Design review of a minibinder against UDP-glycosyltransferase 73B4

The starting design was a 64-residue minibinder modelled against UDP-glycosyltransferase 73B4 from flowering plants, possibly a single domain of it. All structures and binding effects described here were computed, and none was measured.

Target sequence: MASSQPHVVIFPYMAQGHTLPLLDLSKAFSGIGVKVTIITTPLNETSIQTYITKNHHIHLKVIPFPCVDDLPKGCENTSHLPSMDSLVPFLYATKGLQFHFQQVLQDMSNSDDEGLPLCVISDFFFGP

Starting binder: MLVLPFENTQIYVIRKSKKAIDLLKPILRQAVEELIKDLSPEEKEEARKNLAEFLKEIDEQADN

Folding the sequences together gives this model.
């Protein structure tokens, strides 16, 4: 019989000041035995992994960051932006993450282990 | 600056059965109370107001 651990998904927006509150919430969930999957991107992975180290129930899922015109490569967080001229392209790129995130949820639903989370908690504004 | 949970945060309920909702709400409350346990009374009050809004949102999504 497979274990039925509660599971939540957390998807922090890649901006200074937004990430730490959701990472702290992830640690609180982990501390009470809830499985947490944090969705992130390649250039944000290392800092998040360092912050959540020693949290046994937190797992990272890395999704690709979209390539868009007018956004330099290597920009996957507002802290990576070379100037405010890149902010609008950055916001556009982060809207493109919805597609990859939806695929992650679909992959969880297709898992033999009943992988659907109870909820998703995010500071993205994924409109209707 | 301390950014409290749920100030700019959305919750999207995925599993909407009564059993799943009855599991989600207590674990969310427990996690938030652990998160805020060392904060000032004013910060705890604000966080608890945000939690109440999230619990209401969970109920609303479960009913749809």

The binder laid a strand alongside the target's, with backbone hydrogen bonds from binder Gln10, Tyr12, Ile14 and Arg15 to target Ser122, Val120 and Leu118. Its first helix ran from target Pro6 and Leu118 across Val34, Ile32 and Phe29 to Asp24 and Leu25. Each mutant was made from the baseline, meaning the best design up to that point.

1. The Y12E/I27L mutant was predicted to bind more strongly than the starting design. Binder Glu12 gave up the tyrosine's packing on target Val120 but kept the backbone hydrogen bond, which needs no particular side chain. Binder Leu27 covered target Pro6 and Val34 as isoleucine had, and leucine generally suits a helix better. Both substitutions entered the baseline, their separate effects unknown.

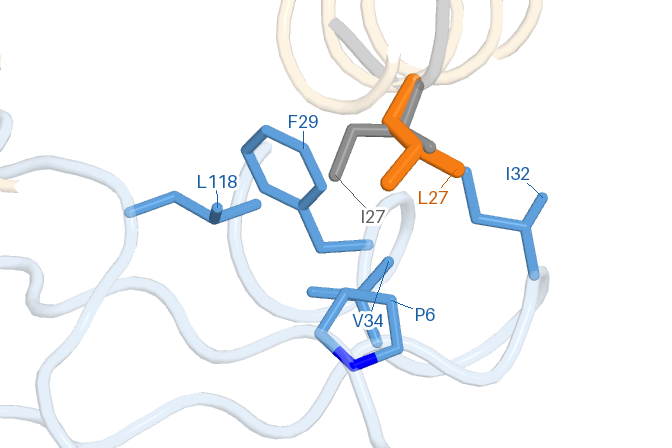
I27L beside target Pro6, Phe29 and Val34, with the old side chain gray, the new one orange and target residues blue. In every panel, a dashed line is a polar contact in that particular model; only those that persist from model to model count as bonds in the text.

2. In R15F/L27D, the modelled interaction was greatly weakened, and no reliable pose emerged. Binder Arg15 had lain against target Leu116, Pro117 and Leu118, and binder Leu27 against target Pro6 and Val34. A charged aspartate on that nonpolar patch was a plausible cause, though the loss of arginine could also have contributed.

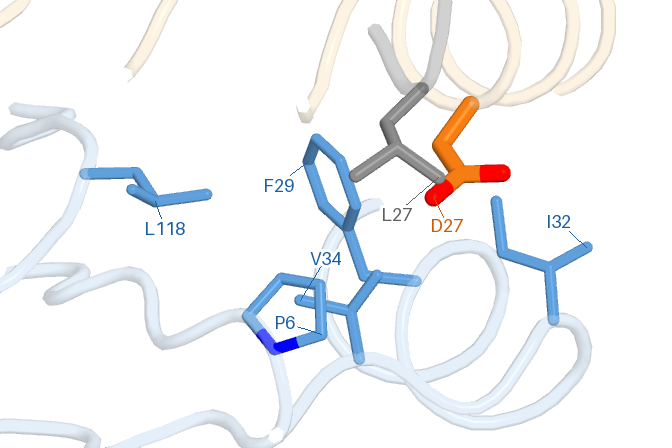
L27D with target Pro6, Phe29 and Val34.

3. Mutant R15V/L28I showed sharply diminished predicted binding. Binder Val15 met target Cys119 instead of Leu116 through Leu118, and binder Ile28 only grazed target Phe29, which leucine had packed against. The pose moved, and binder Glu12 paired with target Ser122 instead of Val120, suggesting that the strand had slipped out of register.

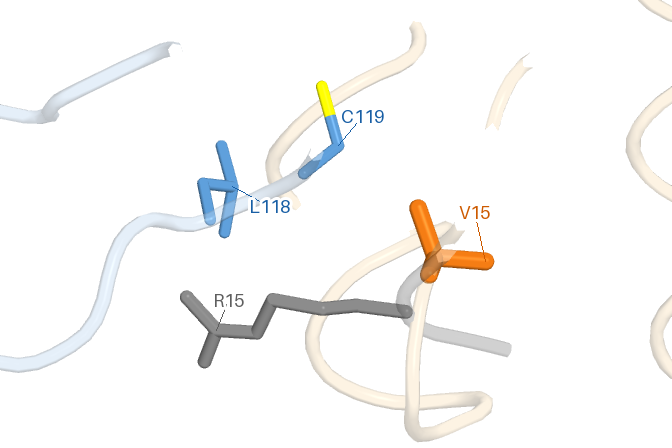
R15V near target Leu118 and Cys119, with the old binder superposed on the new pose.

4. Next to the baseline, T9I/I11S was expected to bind far worse. Binder Ile9 gained packing on target Leu22, but binder Ser11 lost isoleucine's hold on target Cys119 and Ile121, and contacts at binder Ile14, Arg15 and Leu35 also fell away. A small polar side chain probably left that hydrophobic surface poorly covered.

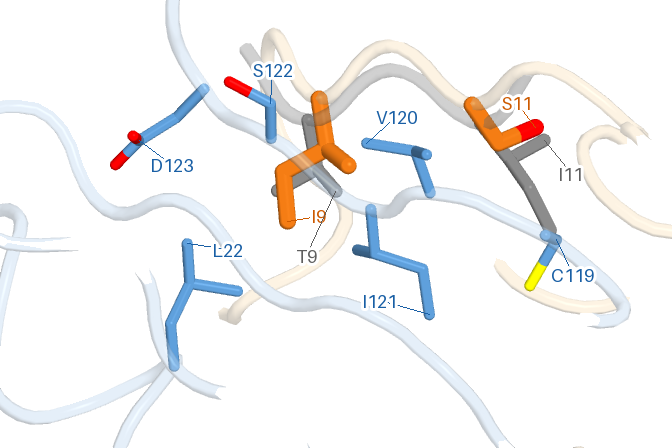
T9I/I11S with target Leu22, Cys119, Val120 and Ile121.

5. I14L/R15H/L27Y/L35K was predicted to bind much more weakly, and could not be placed with confidence. The substitutions changed both binder residues bonded to the backbone of target Leu118, along with the helix contacts on target Pro6, Val34, Asp24 and Leu25. No single cause could be separated out.

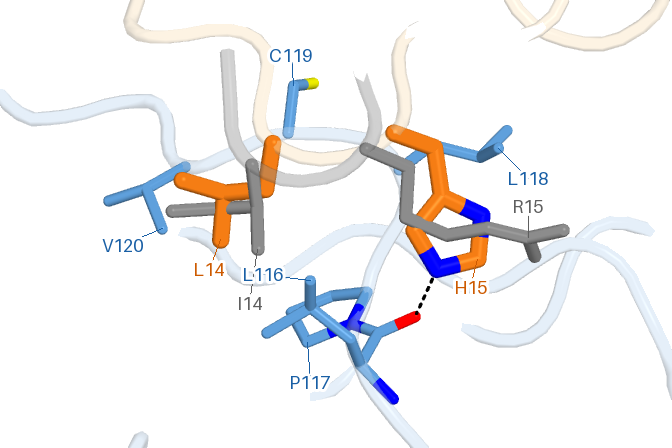
I14L/R15H beside target Leu116 through Val120.

6. In F6N/Q10M/I11A/Q30M, the computed interaction was severely weakened, leaving the pose uncertain. In the baseline, binder Phe6 had covered target Leu25, Gln10 had bonded to target Ser122 and Phe124, and Gln30 had rested on target Ile32. Alanine at binder position 11 was probably too short for target Cys119 and Ile121, but it was not tested alone.

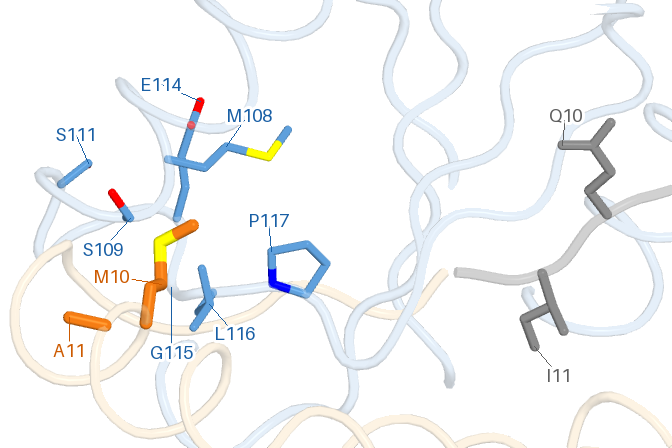
Q10M/I11A superposed on the earlier pose, with target Met108, Ser109, Leu116 and Pro117.

7. Mutant V13I/L24I/L27F/L35F had greatly diminished predicted binding. Binder Phe27 and Phe35 reached further, adding target Ile32 and Pro21 respectively, while binder Ile13 stayed peripheral. However, binder Ile24 lost leucine's contact with target Cys119, and binder Phe6 left target Leu25. The wider aromatic coverage apparently did not compensate.

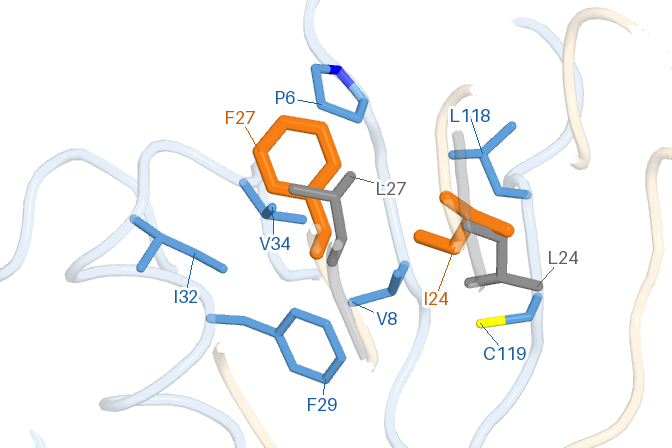
L27F/L24I with target Pro6, Ile32, Val34, Leu118 and Cys119.

8. Against the baseline, P5N/L24A/A31M was modelled as binding far worse. Binder Ala24 scarcely reached target Leu118 and lost Cys119, while binder Asn5 only brushed target Phe124. Binder Met31 extended to target Leu25, Cys119 and Ile121, but binder Phe6, Ile14 and Leu23 shed contacts. Shrinking one helix residue while enlarging another may have unseated the helix.

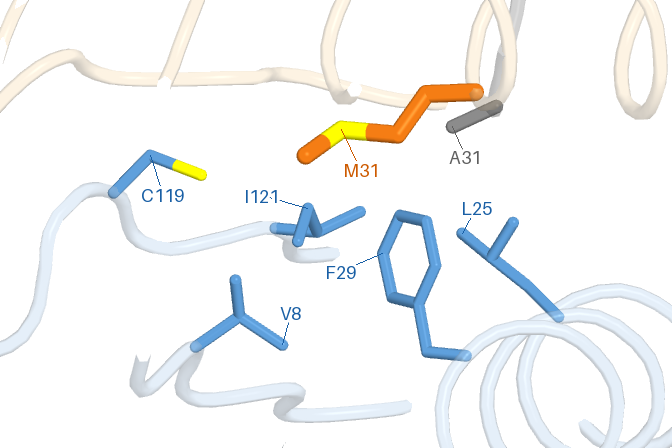
A31M among target Leu25, Phe29, Cys119 and Ile121, with the old binder superposed on the new pose.

9. I14V/R15M/L27Q/L28Q was predicted to bind much more weakly, with no trustworthy pose. Polar glutamines replaced the binder leucines that had covered target Pro6, Val34 and Phe29, probably a poor match for those hydrophobic residues. The binder loop against target Leu116 through Val120 changed too, so the cause remained open.

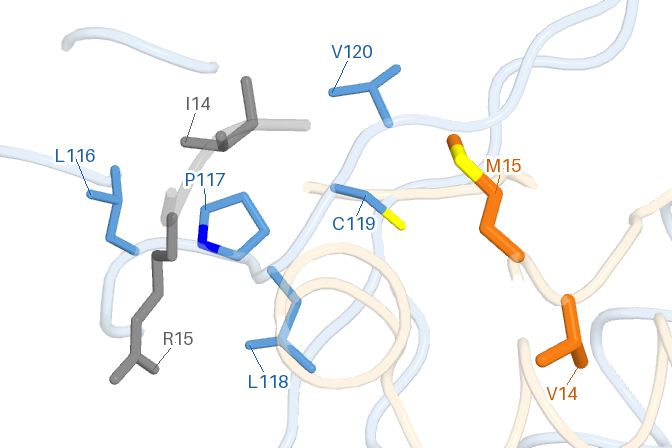
I14V/R15M superposed on the earlier pose, beside target Leu116 through Val120.

10. In L23K/L24F/L27I/L35I, the predicted interaction was weakened. Binder Phe24 kept target Leu118 and Cys119 and added Val8. Elsewhere coverage thinned: binder Lys23 lost target Leu118, Ile27 traded target Val34 for Phe29, and Ile35 lost target Asp24. The original leucines seemed to fit better as a set.

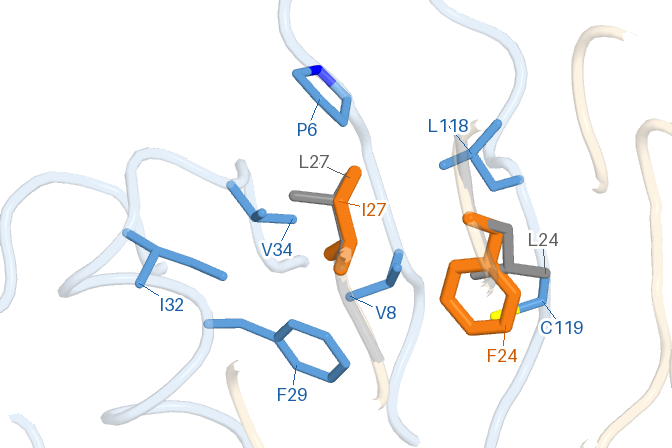
L27I/L24F with target Pro6, Val8, Phe29, Leu118 and Cys119.

11. Mutant I11Y/V13Y/I14F/V32F showed a large drop in computed binding. The pose shifted, binder Tyr11, Tyr13 and Phe32 found no lasting contact, and binder Phe14 left the target strand for Leu105. Binder Gln10 also lost its backbone bond to target Ser122. The rings were probably too bulky together for close strand pairing.

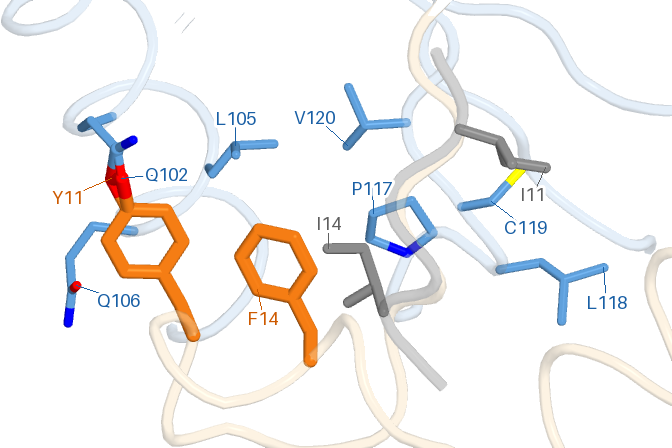
I14F/I11Y with target Leu105 and Pro117 through Val120.

12. Compared with the baseline, E12K/L27Y/L35F was expected to bind worse. Binder Lys12 kept the backbone bond to target Val120 and added packing on Pro128. Binder Tyr27 and Phe35 added target Ile32 and Pro21, but binder Leu23 came off target Pro6. As in mutant 7, rings at these two positions accompanied a loss despite their longer reach.

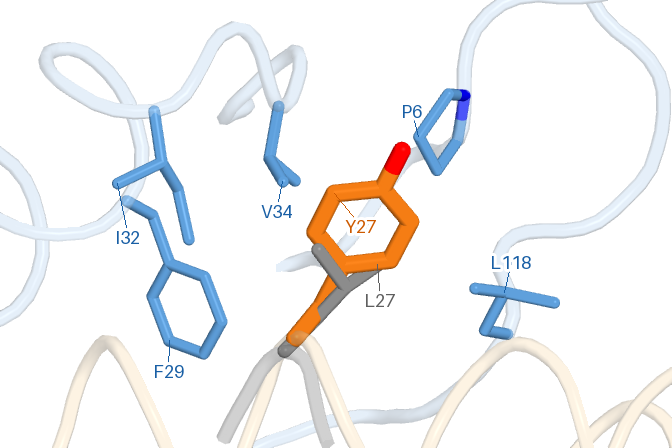
L27Y with target Pro6, Ile32 and Val34.

13. P5F/F6H/L28F/E53G was predicted to bind more strongly. Binder Phe5 took over target Leu25 from position 6, where histidine now packed on target His18. Binder Phe28 kept target Phe29 and also reached Ile121, plausibly filling hydrophobic space between the target's helix and strand. Binder position 53 made no steady contact before or after. All four substitutions were carried forward, with none tested alone.

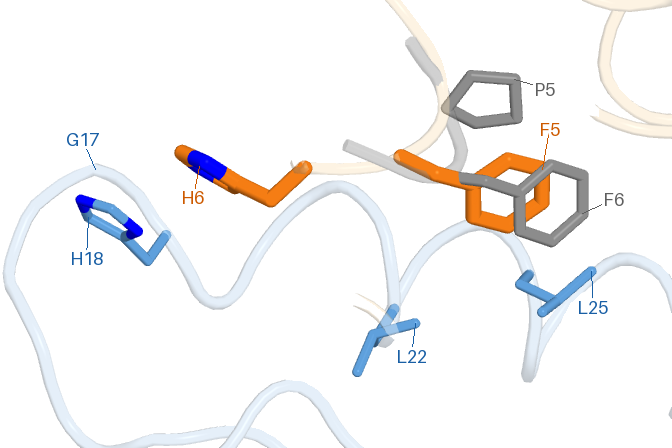
F6H/P5F near target Gly17, His18 and Leu25, with the old binder superposed on the new pose.

14. In L4F/F5Y/Q10N, the modelled interaction was essentially preserved. Binder Asn10 kept the backbone bond to target Ser122, while binder Phe4 and Tyr5 made no steady contact. The loss of packing on target Leu25 suggested that binder position 5 contributed little. The baseline was retained.

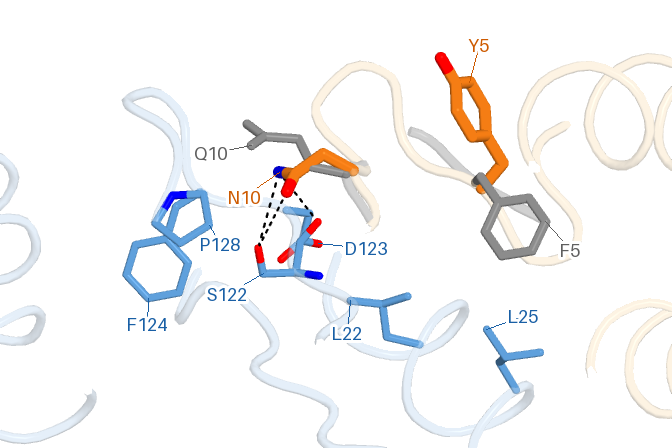
Q10N/F5Y with target Leu25, Ser122 and Phe124.

15. Mutant V13E/I14W/A31H had drastically diminished predicted binding and no dependable pose. Binder Val13 had been marginal, but Ile14 had nestled against target Leu116 through Val120, and binder Ala31 against target Ala28 and Phe29. Tryptophan and histidine may have crowded those sites, while glutamate brought a charge near target Leu118.

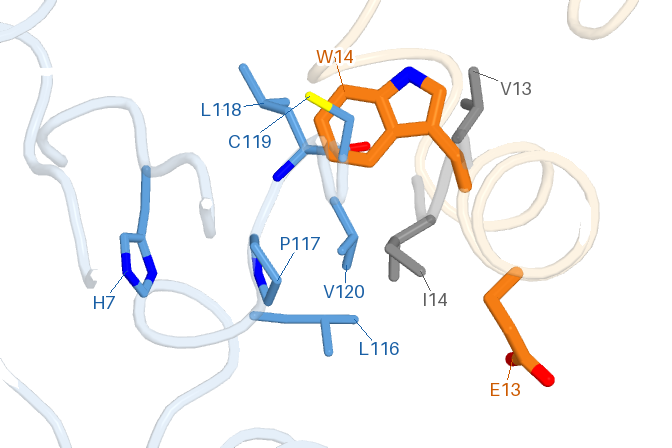
I14W/V13E superposed on the earlier pose, beside target Leu116 through Val120.

16. Next to the baseline, E12Y/Q30L/L35Y was expected to bind about equally well. Binder Tyr12 regained packing on target Val120, Leu30 stayed on target Ile32, and Tyr35 exchanged target Leu25 for Ala28. Binder Leu4 and Ala31 gained contacts too, yet the extra packing brought no clear benefit, and the baseline stood.

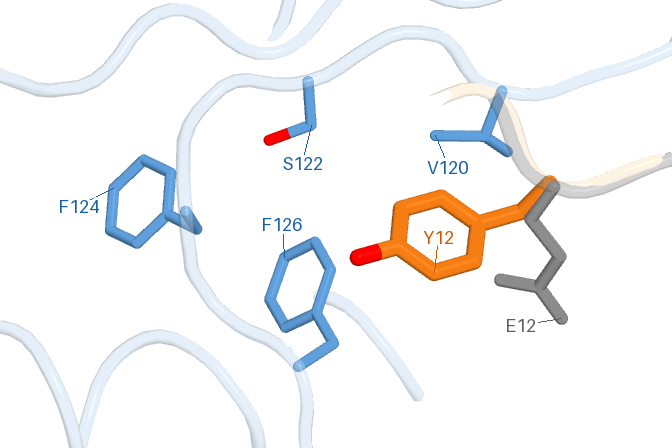
E12Y with target Val120, Ser122 and Phe124.

17. L2P/E12R/I14L was predicted to bind more strongly, and became the baseline. Binder Arg12 and Leu14 kept their backbone bonds to target Val120 and Leu118, and Pro2 made no steady contact. Packing actually decreased, as binder Leu14 lost side-chain contact with target Leu118 and binder Ile11 left target Ile121, so the contacts did not explain the gain. I14L was evidently tolerable here, despite its presence in mutant 5.

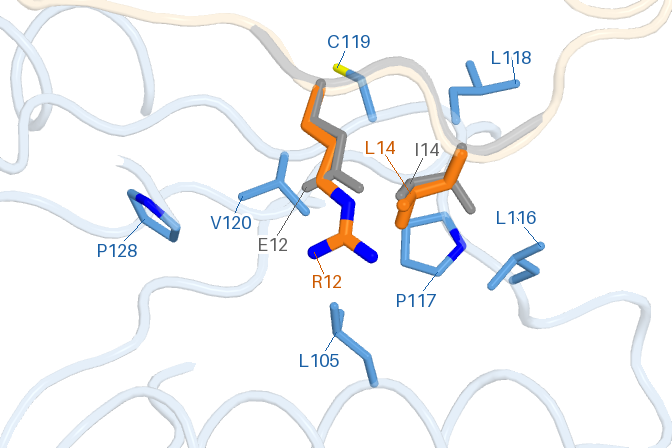
I14L/E12R with target Leu116 through Val120 and Pro128.

18. In M1N/N8G, the computed interaction was roughly preserved. Binder position 1 stayed free of steady contacts. Binder Gly8 replaced asparagine's hydrogen bond and packing at target Asp123 with a backbone bond to Phe124, apparently an even trade. Neither substitution was kept.

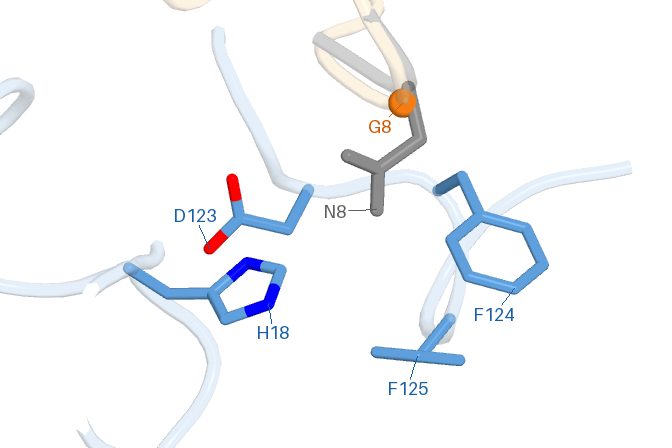
N8G with target Asp123 and Phe124.

19. Mutant R12L/A20L/L24Q showed greatly diminished predicted binding. Binder Leu12 kept the backbone bond to target Val120, and binder Leu20 gained packing on target Leu118, which binder Leu23 lost. Binder Gln24 hydrogen-bonded to the backbone of target Leu118 but gave up Cys119. A polar amide in this hydrophobic site was a likely cost, though not an isolated one.

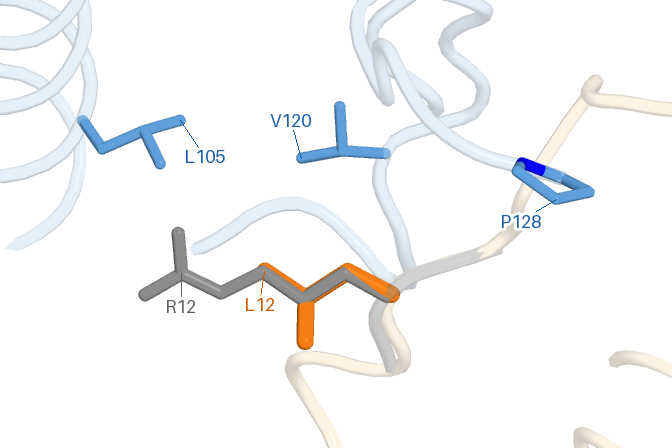
R12L with target Leu105, Val120 and Pro128.

The best design was mutant 17, carrying L2P/P5F/F6H/Y12R/I14L/I27L/L28F/E53G relative to the start. Its predicted binding was far better than the starting design's, and its interface was modelled with confidence.

Final binder: MPVLFHENTQIRVLRKSKKAIDLLKPLFRQAVEELIKDLSPEEKEEARKNLAGFLKEIDEQADN

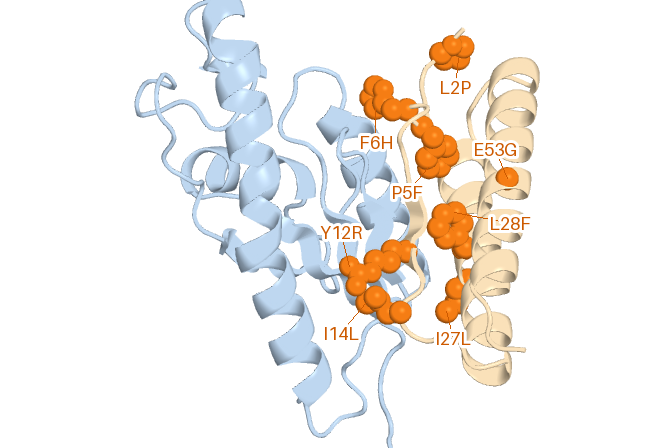
The final complex, with the target pale blue, the binder pale orange and side chains that differ from the start as orange spheres.

The predictions favored a binder that paired its backbone with target Ser122, Val120 and Leu118 through positions 10, 12, 14 and 15. Along this stretch they favored isoleucine at binder position 11 against target Cys119, leucine or isoleucine at 14, and arginine at 15 against target Leu116 through Leu118. Binder position 12 was permissive, accepting tyrosine or either charge. Ahead of the strand, binder His6 met target Gly17 and His18.

On the binder helix they favored leucines at 23, 24 and 27 over target Pro6, Val34, Leu118 and Cys119, phenylalanine at 28 on target Phe29 and Ile121, a small alanine at 31, and leucine or perhaps tyrosine at 35 by target Asp24. Every mutant that replaced binder Ile11, Arg15, Leu24 or Ala31 lost predicted binding, as did those with rings at 14 or 27 or polar residues at 27 or 28. Because substitutions always came in groups, these preferences remained inferences, but they argued for keeping the strand in register and against adding bulk merely to gain contacts.